User: A helical methionine, with a proline beside it, marks this site on a four helix bundle protein from Acidobacteriota. The binder is an antibody Fv.

Target: MASSYDDLRAWKQAMDLALAIYRNTRGFPKEELYGLTAQLRRAAVSVPSNIAEGKGRSSDKDFVLFLHHARGSLLELQTQLAIPTDLHYLTMPQAAQLLEQAEILAKTLNALINALKNPMAA

Starting design: VH: EVQLVQSGAEVKKPGASVKVSCKASGYTFTSLGMHWVRQAPGQGLEWIGGILPLLGKTYYRRKFQGRVTMTADTSTSTVYMELSSLRSEDTAVYYCARFSYVGPETQYWGQGTLVTVSS VL: DVQVTQSPSSLSASVGDRVTITCRSSESLLYNIGINALSWYLHKPGKAPQLLIYEASNRLSGVPDRFSGSGSGTDFTLTISSLQPEDFATYYCQQLQSDPLTFGQGTKVEIK

Modelled complex:
């Protein structure tokens, strides 16, 4: 069985990233509220949401499916950071910090997926 | 384990260019930033710039803009820094580094590359 | 640009002394997730800089307990509680809040 600590860690990391996105988008121009701000926040919230939904499923195979969806949302978020960085809504250190959090989470998700696919290797 | 391995020492004449490489091993180089820092003899550490390969962005300290180019080759996990129009004041040890901004992740520094500019 | 200024620029000390180095930033380094974007390094000639403290106060794994970091916002301190022979080096703070990323000018700790 995948460790409940590992899936809790993935979910906590995803929540922390989502909060960092909310905090770093507070300074975006008001005209972006329903544009880039909403889009980034939606992608960020989708990551912990998919982890939680997968955990609620009855099989590890279904859990892995939702973890792949979480990883897809994470990549979407990472890619979407380019526009606000180009527009100077985010500074280079802010973008780098968010990318570092995303990379830490990506490693945790990959490890969790691998543990669920190969439970004897853990 | 993660390692950053830089190309070897270079001796150049004023006006030439130098290209220093930094190869990451022990992980897949895809999304994280890489930075370049130098130290001239008797001087402190100086940030030159950085590259965020996933975002396709480079950032250069103003004093180096126009003379520095940073590129990444994700297929080989290698970042390059090219500095042109070299002057004697560019003599320094050049480091590539990955900084830890958040959390308990360890930083990684290359071993340094001595670039000597002399006539 | 965010400037970080170290004090003192140099000091002489004996093995066993308590050493305190300060780093003052021209702008707050407390960024949006409640983390101070300041690192402390030890640097010896011929070697890459060695990270000691990240996020102002967190000691990197493997760094001896005698090293500690404190402070928040604009004022930060590195303390070496009992100086050892291997601690004679130059120490740098670095801000990671704003580009250009900047280092302090360094504090050389020399044997008395």
């Amino acid at each position: 069985m995948a460790s409940s600590y590992d899936d809790l860690r993935a979910w906590k990391q995803a929540m922390d990233l989502a909060l960092a996105i909310y905090r770093n988008t507070r300074g975006f121009p008001k005209e972006e509220l329903y544009g880039l701000t909403a889009q980034l926040r939606r992608a960020a919230v989708s990551v912990p949401s998919n982890i939680a939904e997968g955990k609620g499923r009855s099989s590890d195979k279904d859990f892995v499916l939702f973890l792949h969806h979480a990883r897809g949302s994470l990549l979407e978020l990472q890619t979407q950071l380019a526009i606000p960085t180009d527009l100077h809504y985010l500074t280079m250190p802010q973008a780098a910090q968010l990318l570092e959090q995303a990379e830490i989470l990506a490693k945790t998700l990959n490890a969790l997926i691998n543990a669920l696919k190969n439970p004897m290797a853990a | 384990e993660v390692q950053l391995v830089q190309s070897g020492a270079e001796v150049k004449k004023p006006g030439a260019s130098v290209k220093v490489s930094c190869k990451a091993s022990g992980y897949t180089f895809t999304s994280l930033g890489m930075h370049w820092v130098r130290q001239a003899p008797g001087q402190g550490l100086e940030w030159i710039g950085g590259i965020l390969p996933l975002l396709g962005k480079t950032y250069y300290r103003r004093k180096f803009q126009g003379r520095v180019t940073m590129t990444a080759d994700t297929s080989t996990s290698t970042v390059y820094m090219e500095l042109s129009s070299l002057r004697s004041e560019d003599t320094a040890v050049y480091y590539c580094a990955r900084f830890s901004y958040v959390g308990p992740e360890t930083q990684y520094w290359g071993q340094g590359t001595l670039v000597t500019v002399s006539s | 640009d965010v400037q970080v200024t170290q004090s003192p620029s140099s000091l002489s000390a004996s093995v066993g002394d308590r050493v305190t180095i300060t780093c003052r930033s021209s702008e707050s380094l407390l960024y949006n997730i409640g983390i101070n974007a300041l690192s402390w390094y030890l640097h010896k000639p011929g070697k890459a800089p060695q990270l000691l403290i990240y996020e102002a106060s967190n000691r990197l794994s493997g760094v001896p307990d005698r090293f500690s970091g404190s402070g928040s916002g604009t004022d930060f301190t590195l303390t070496i509680s009992s100086l050892q022979p291997e601690d004679f080096a130059t120490y740098y703070c670095q801000q990671l809040q704003s580009d250009p990323l900047t280092f302090g000018q360094g504090t050389k700790v020399e044997i008395k």

How do they meet?

Expert: Numbering each chain sequentially, that methionine is target M92, surrounded by residues from both antibody chains. Heavy-chain CDR2 covers target L81, A82, A96 and L99, while the heavy-chain CDR3 backbone hydrogen-bonds to target E100. All structures and outcomes here are computed predictions, untested by experiment.

User: What does heavy-chain S100→N / light-chain I33→L do?

Expert: The serine hydrogen-bonds to target E100, and the isoleucine rests against target R23. The pair is predicted to weaken binding, so the starting design remains the current lead. The mutant cannot be placed reliably, leaving the cause open.

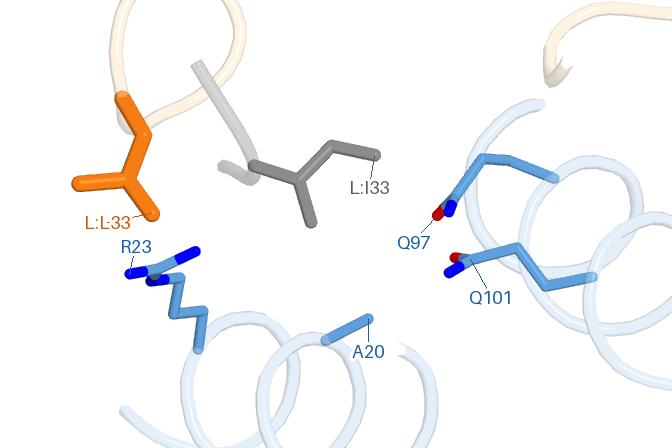
Light-chain I33→L is overlaid on the earlier pose, with the old side chain gray, the new one orange, and target residues including R23 and Q97 blue. Here and below, any dashes link polar atoms that lie close in one sampled model; the discussion ignores those that don't recur across predictions.

User: And heavy-chain L32→Y?

Expert: This CDR1 leucine touches target E103. The edit is predicted to strengthen binding greatly, and this mutant becomes the current lead. Tyrosine reaches both target E100 and E103, and heavy-chain T28 and S31 also engage E103, although heavy-chain K57 loses its salt bridge to target D86. The broad ring probably helps seat the loop along the helix.

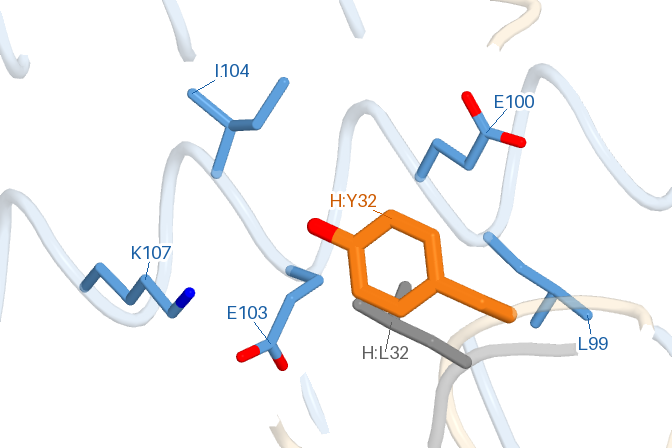
Heavy-chain L32→Y is shown with target E100, E103 and K107.

User: What about heavy-chain Y32→V?

Expert: Replacing the ring that spans target E100 and E103 is predicted to be very harmful, so tyrosine stays. Valine still touches both glutamates, but heavy-chain T28 and S31 lose their hydrogen bonds to target E103. Despite new polar contacts elsewhere, a short side chain seems to support this loop poorly.

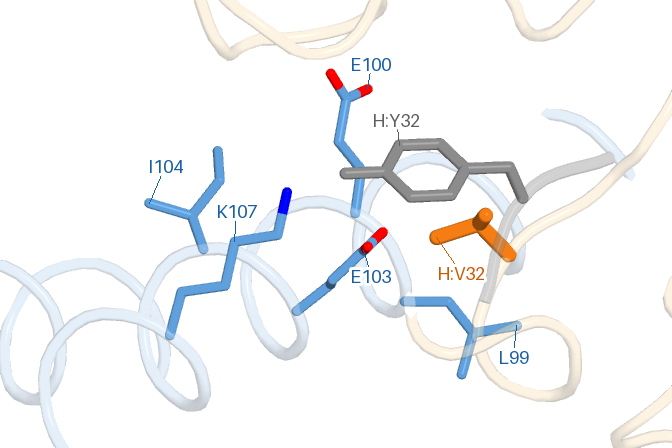
Heavy-chain Y32→V appears beside target E100, E103 and I104.

User: How does light-chain Y31→R fare?

Expert: This CDR1 tyrosine lies against target Q94 and Q97, hydrogen-bonding to the latter. The modelled interaction gets weaker, and the edit is dropped. Arginine only grazes target P93, suggesting that a flexible, charged chain cannot replace the flat ring against those glutamines.

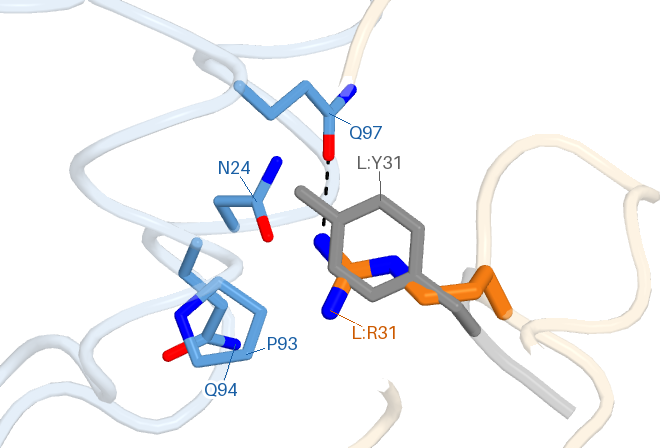
Light-chain Y31→R is drawn with target P93, Q94 and Q97.

User: What happens with heavy-chain L52→I / V102→I?

Expert: The CDR2 leucine contacts target M92 and A96. The CDR3 valine sits among target Q97, E100, Q101 and I104, its backbone bonded to E100. The pair is predicted to destabilize the complex severely and is not kept. No dependable pose emerges; altered branching or added bulk might disturb a close fit.

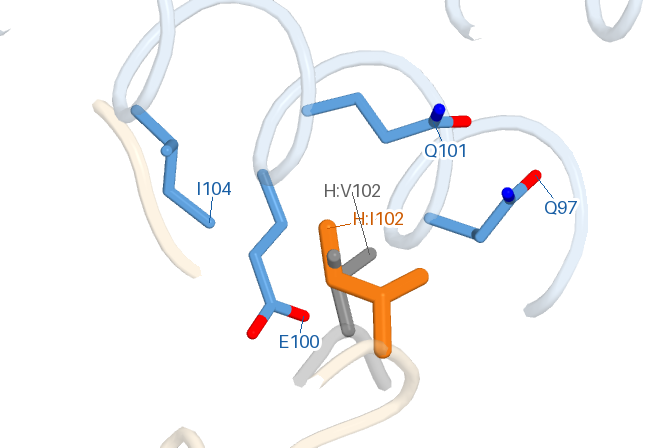
Heavy-chain V102→I is shown among target Q97, E100, Q101 and I104.

User: And light-chain S98→W?

Expert: This CDR3 serine just brushes target P93. The modelled interaction gets much weaker, so serine stays. Tryptophan makes only glancing contact with target T91, and light-chain Y31 loses its hydrogen bond to target Q97. The large ring may unsettle its neighbours without finding a pocket.

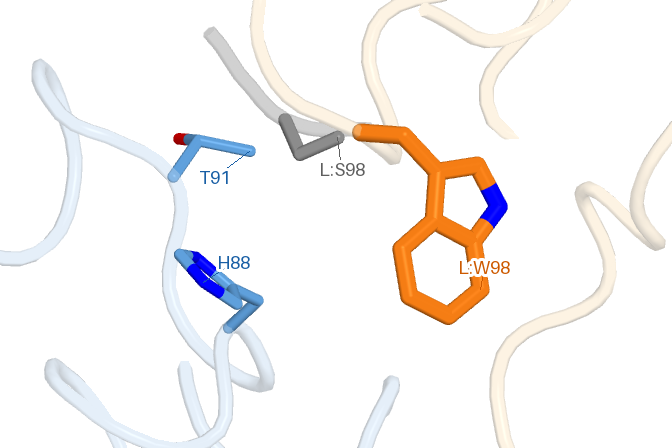
Light-chain S98→W appears near target H88 and T91, with the old binder overlaid on the new pose.

User: What about heavy-chain L55→D / light-chain L96→W?

Expert: The heavy-chain leucine covers target L81, A82, T85 and L99, while the light-chain one, in CDR3, skims target P93. The pair is predicted to weaken binding sharply and is set aside. There is no trustworthy pose. Burying a carboxylate on a mostly nonpolar patch is plausibly costly, but the tryptophan could also contribute.

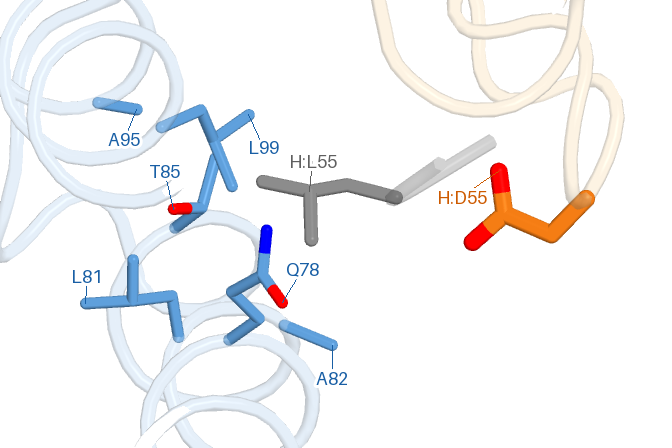
Heavy-chain L55→D is overlaid on the earlier pose beside target L81, A82, T85 and L99.

User: And heavy-chain S100→P / light-chain L96→F?

Expert: In the current lead, these CDR3 residues lightly touch target E100 and P93, respectively. Changing both is predicted to be very harmful, so neither edit is kept. The mutant's placement is uncertain. Proline restricts the backbone and phenylalanine adds bulk, so either might reshape a loop.

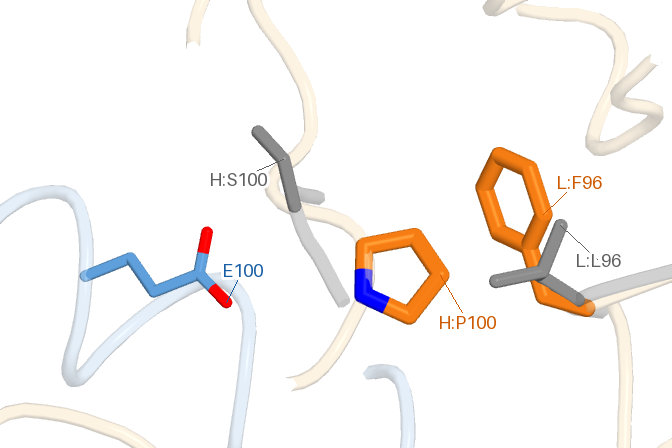
Heavy-chain S100→P / light-chain L96→F is overlaid on the earlier pose with target E100.

User: How about heavy-chain G103→N / light-chain Q97→L?

Expert: Both are in CDR3 loops: the glycine has no consistent target contact, and the glutamine grazes target T91 and P93. The pair is predicted to stabilize the complex and joins the current lead. Neither new residue adds contacts, but heavy-chain S100 hydrogen-bonds to target E100, and heavy-chain CDR1 trades its bonds to target E103 for one to K107. The benefit may be indirect and cannot be assigned to either edit.

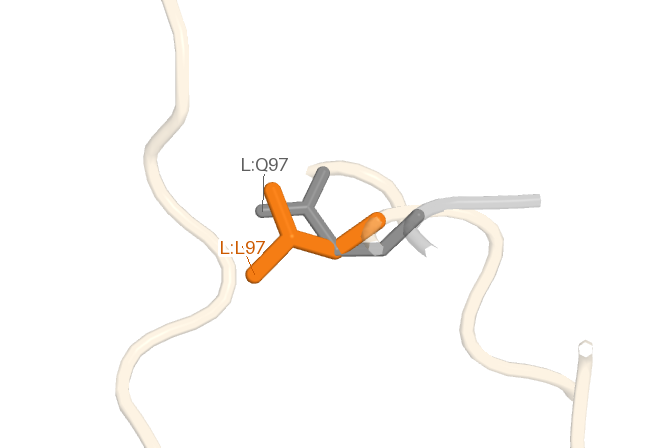
Light-chain Q97→L is shown with no target residue close enough to draw.

User: What does heavy-chain Y32→K / N103→G do?

Expert: The tyrosine now rests on target E100, while the asparagine has no steady target partner. The modelled interaction gets far weaker, so both stay. Lysine still touches target E100 but forms no salt bridge, and heavy-chain S100 loses its bond to that glutamate. Positive charge seems a poor substitute for the ring, though restoring glycine may share the blame.

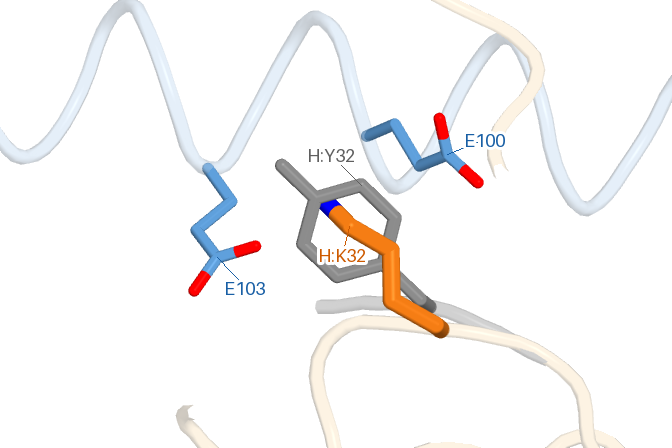
Heavy-chain Y32→K is drawn with target E100 and E103.

User: And heavy-chain L55→R?

Expert: The leucine lies over target A82, T85 and L99. This edit is predicted to destabilize the complex greatly and is discarded. No reliable pose is available, but a likely explanation is that this nonpolar patch accommodates charge poorly.

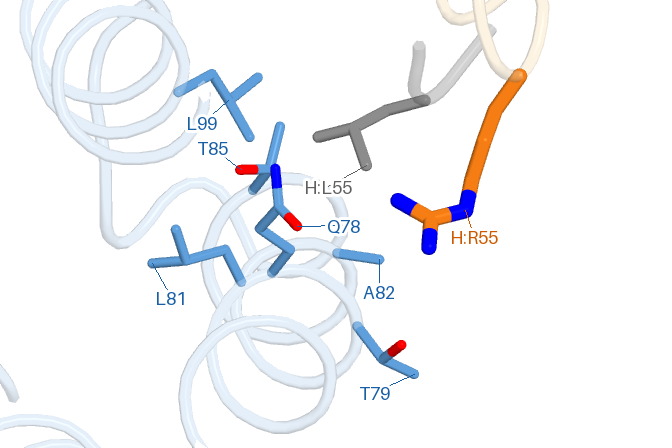
Heavy-chain L55→R is overlaid on the earlier pose near target A82, T85 and L99.

User: What about heavy-chain G50→V / light-chain L101→Y?

Expert: The CDR2 glycine just reaches target M92, and the CDR3 leucine presses against target P93. The pair is predicted to weaken binding substantially, leaving the current lead unchanged. The new contacts are uncertain, but both edits add bulk and may crowd the target's methionine and proline.

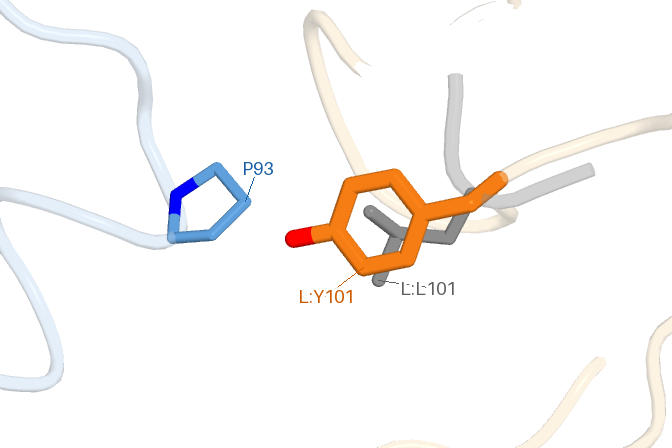
Light-chain L101→Y appears with target P93.

User: How does heavy-chain K57→F fare?

Expert: In the current lead, this CDR2 lysine touches target T85 and forms a salt bridge with D86. The edit is predicted to be harmful, so lysine stays. Phenylalanine contacts both target residues but cannot pair with the aspartate's charge, which probably accounts for the loss.

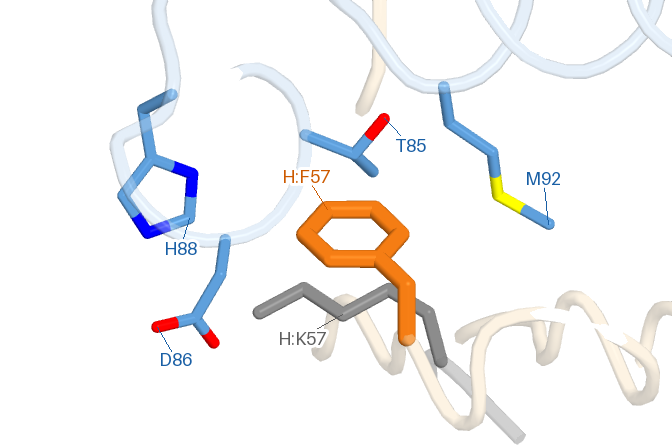
Heavy-chain K57→F is shown with target T85, D86 and H88.

User: And heavy-chain L52→I / Y101→R?

Expert: The leucine meets target M92, A95 and A96. The CDR3 tyrosine covers target P93, A96 and Q97, with a backbone hydrogen bond to E100. The modelled interaction gets much weaker, and the pair is dropped. Arginine hydrogen-bonds to target Q97, but both edited residues lose target A96, and the backbone bonds from heavy-chain positions 101 and 102 to target E100 disappear. Those losses probably matter, though neither edit is assessed alone.

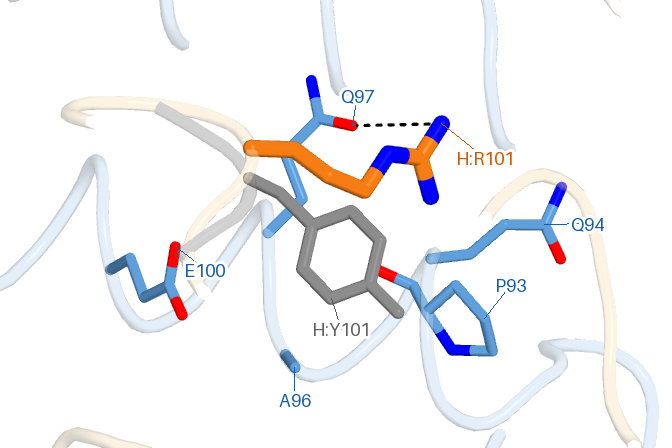
Heavy-chain Y101→R is drawn with target P93, A96, Q97 and E100.

User: What happens with heavy-chain L55→Y / light-chain D99→E?

Expert: The leucine contacts target A82, T85 and L99, and the CDR3 aspartate touches target M92 and bonds to its backbone. The pair is predicted to strengthen binding and enters the current lead. Tyrosine keeps the leucine's contacts, adds target L81 and hydrogen-bonds to the backbone of target Q78. Glutamate retains the hold on target M92 and also reaches T91. Longer reach with compatible chemistry may help at either position.

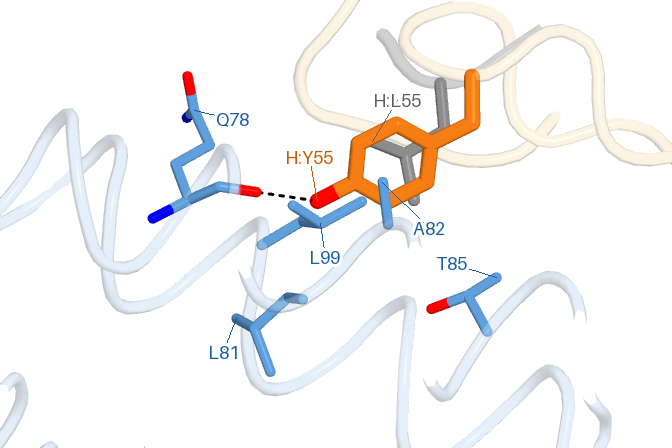
Heavy-chain L55→Y appears among target Q78, L81, A82, T85 and L99.

User: Which design ranks best overall?

Expert: The one carrying heavy-chain L32→Y / L55→Y / G103→N and light-chain Q97→L / D99→E. It is predicted to bind far more strongly than the start, with a confidently modelled interface.

Final design: VH: EVQLVQSGAEVKKPGASVKVSCKASGYTFTSYGMHWVRQAPGQGLEWIGGILPLYGKTYYRRKFQGRVTMTADTSTSTVYMELSSLRSEDTAVYYCARFSYVNPETQYWGQGTLVTVSS VL: DVQVTQSPSSLSASVGDRVTITCRSSESLLYNIGINALSWYLHKPGKAPQLLIYEASNRLSGVPDRFSGSGSGTDFTLTISSLQPEDFATYYCQQLLSEPLTFGQGTKVEIK

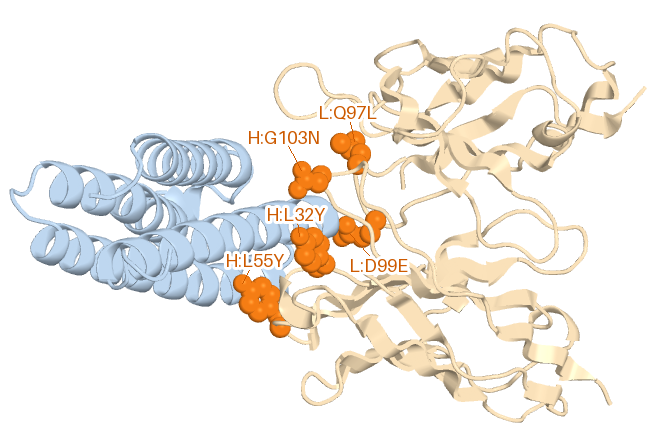
The whole final complex shows the target in pale blue, the binder in pale orange, and side chains that differ from the start as orange spheres.

User: What does this target want from a binder?

Expert: The predictions favor an aromatic ring at heavy-chain 32 against target E100, with heavy-chain Y101 and V102 presenting their backbone to the same glutamate. Heavy-chain 55 suits a large, uncharged side chain over target A82 and L99, and heavy-chain 57 suits lysine near target D86. Around target M92, the best model uses heavy-chain H35, L52 and Y59, plus an acidic light-chain residue 99 to bond to the target backbone. Tyrosine is preferred to arginine at light-chain 31.

They disfavor charge at heavy-chain 55, losing the interface tyrosines, and bulky rings in light-chain CDR3 near target T91 to P93. Lessons drawn from paired edits are less certain than those from single ones.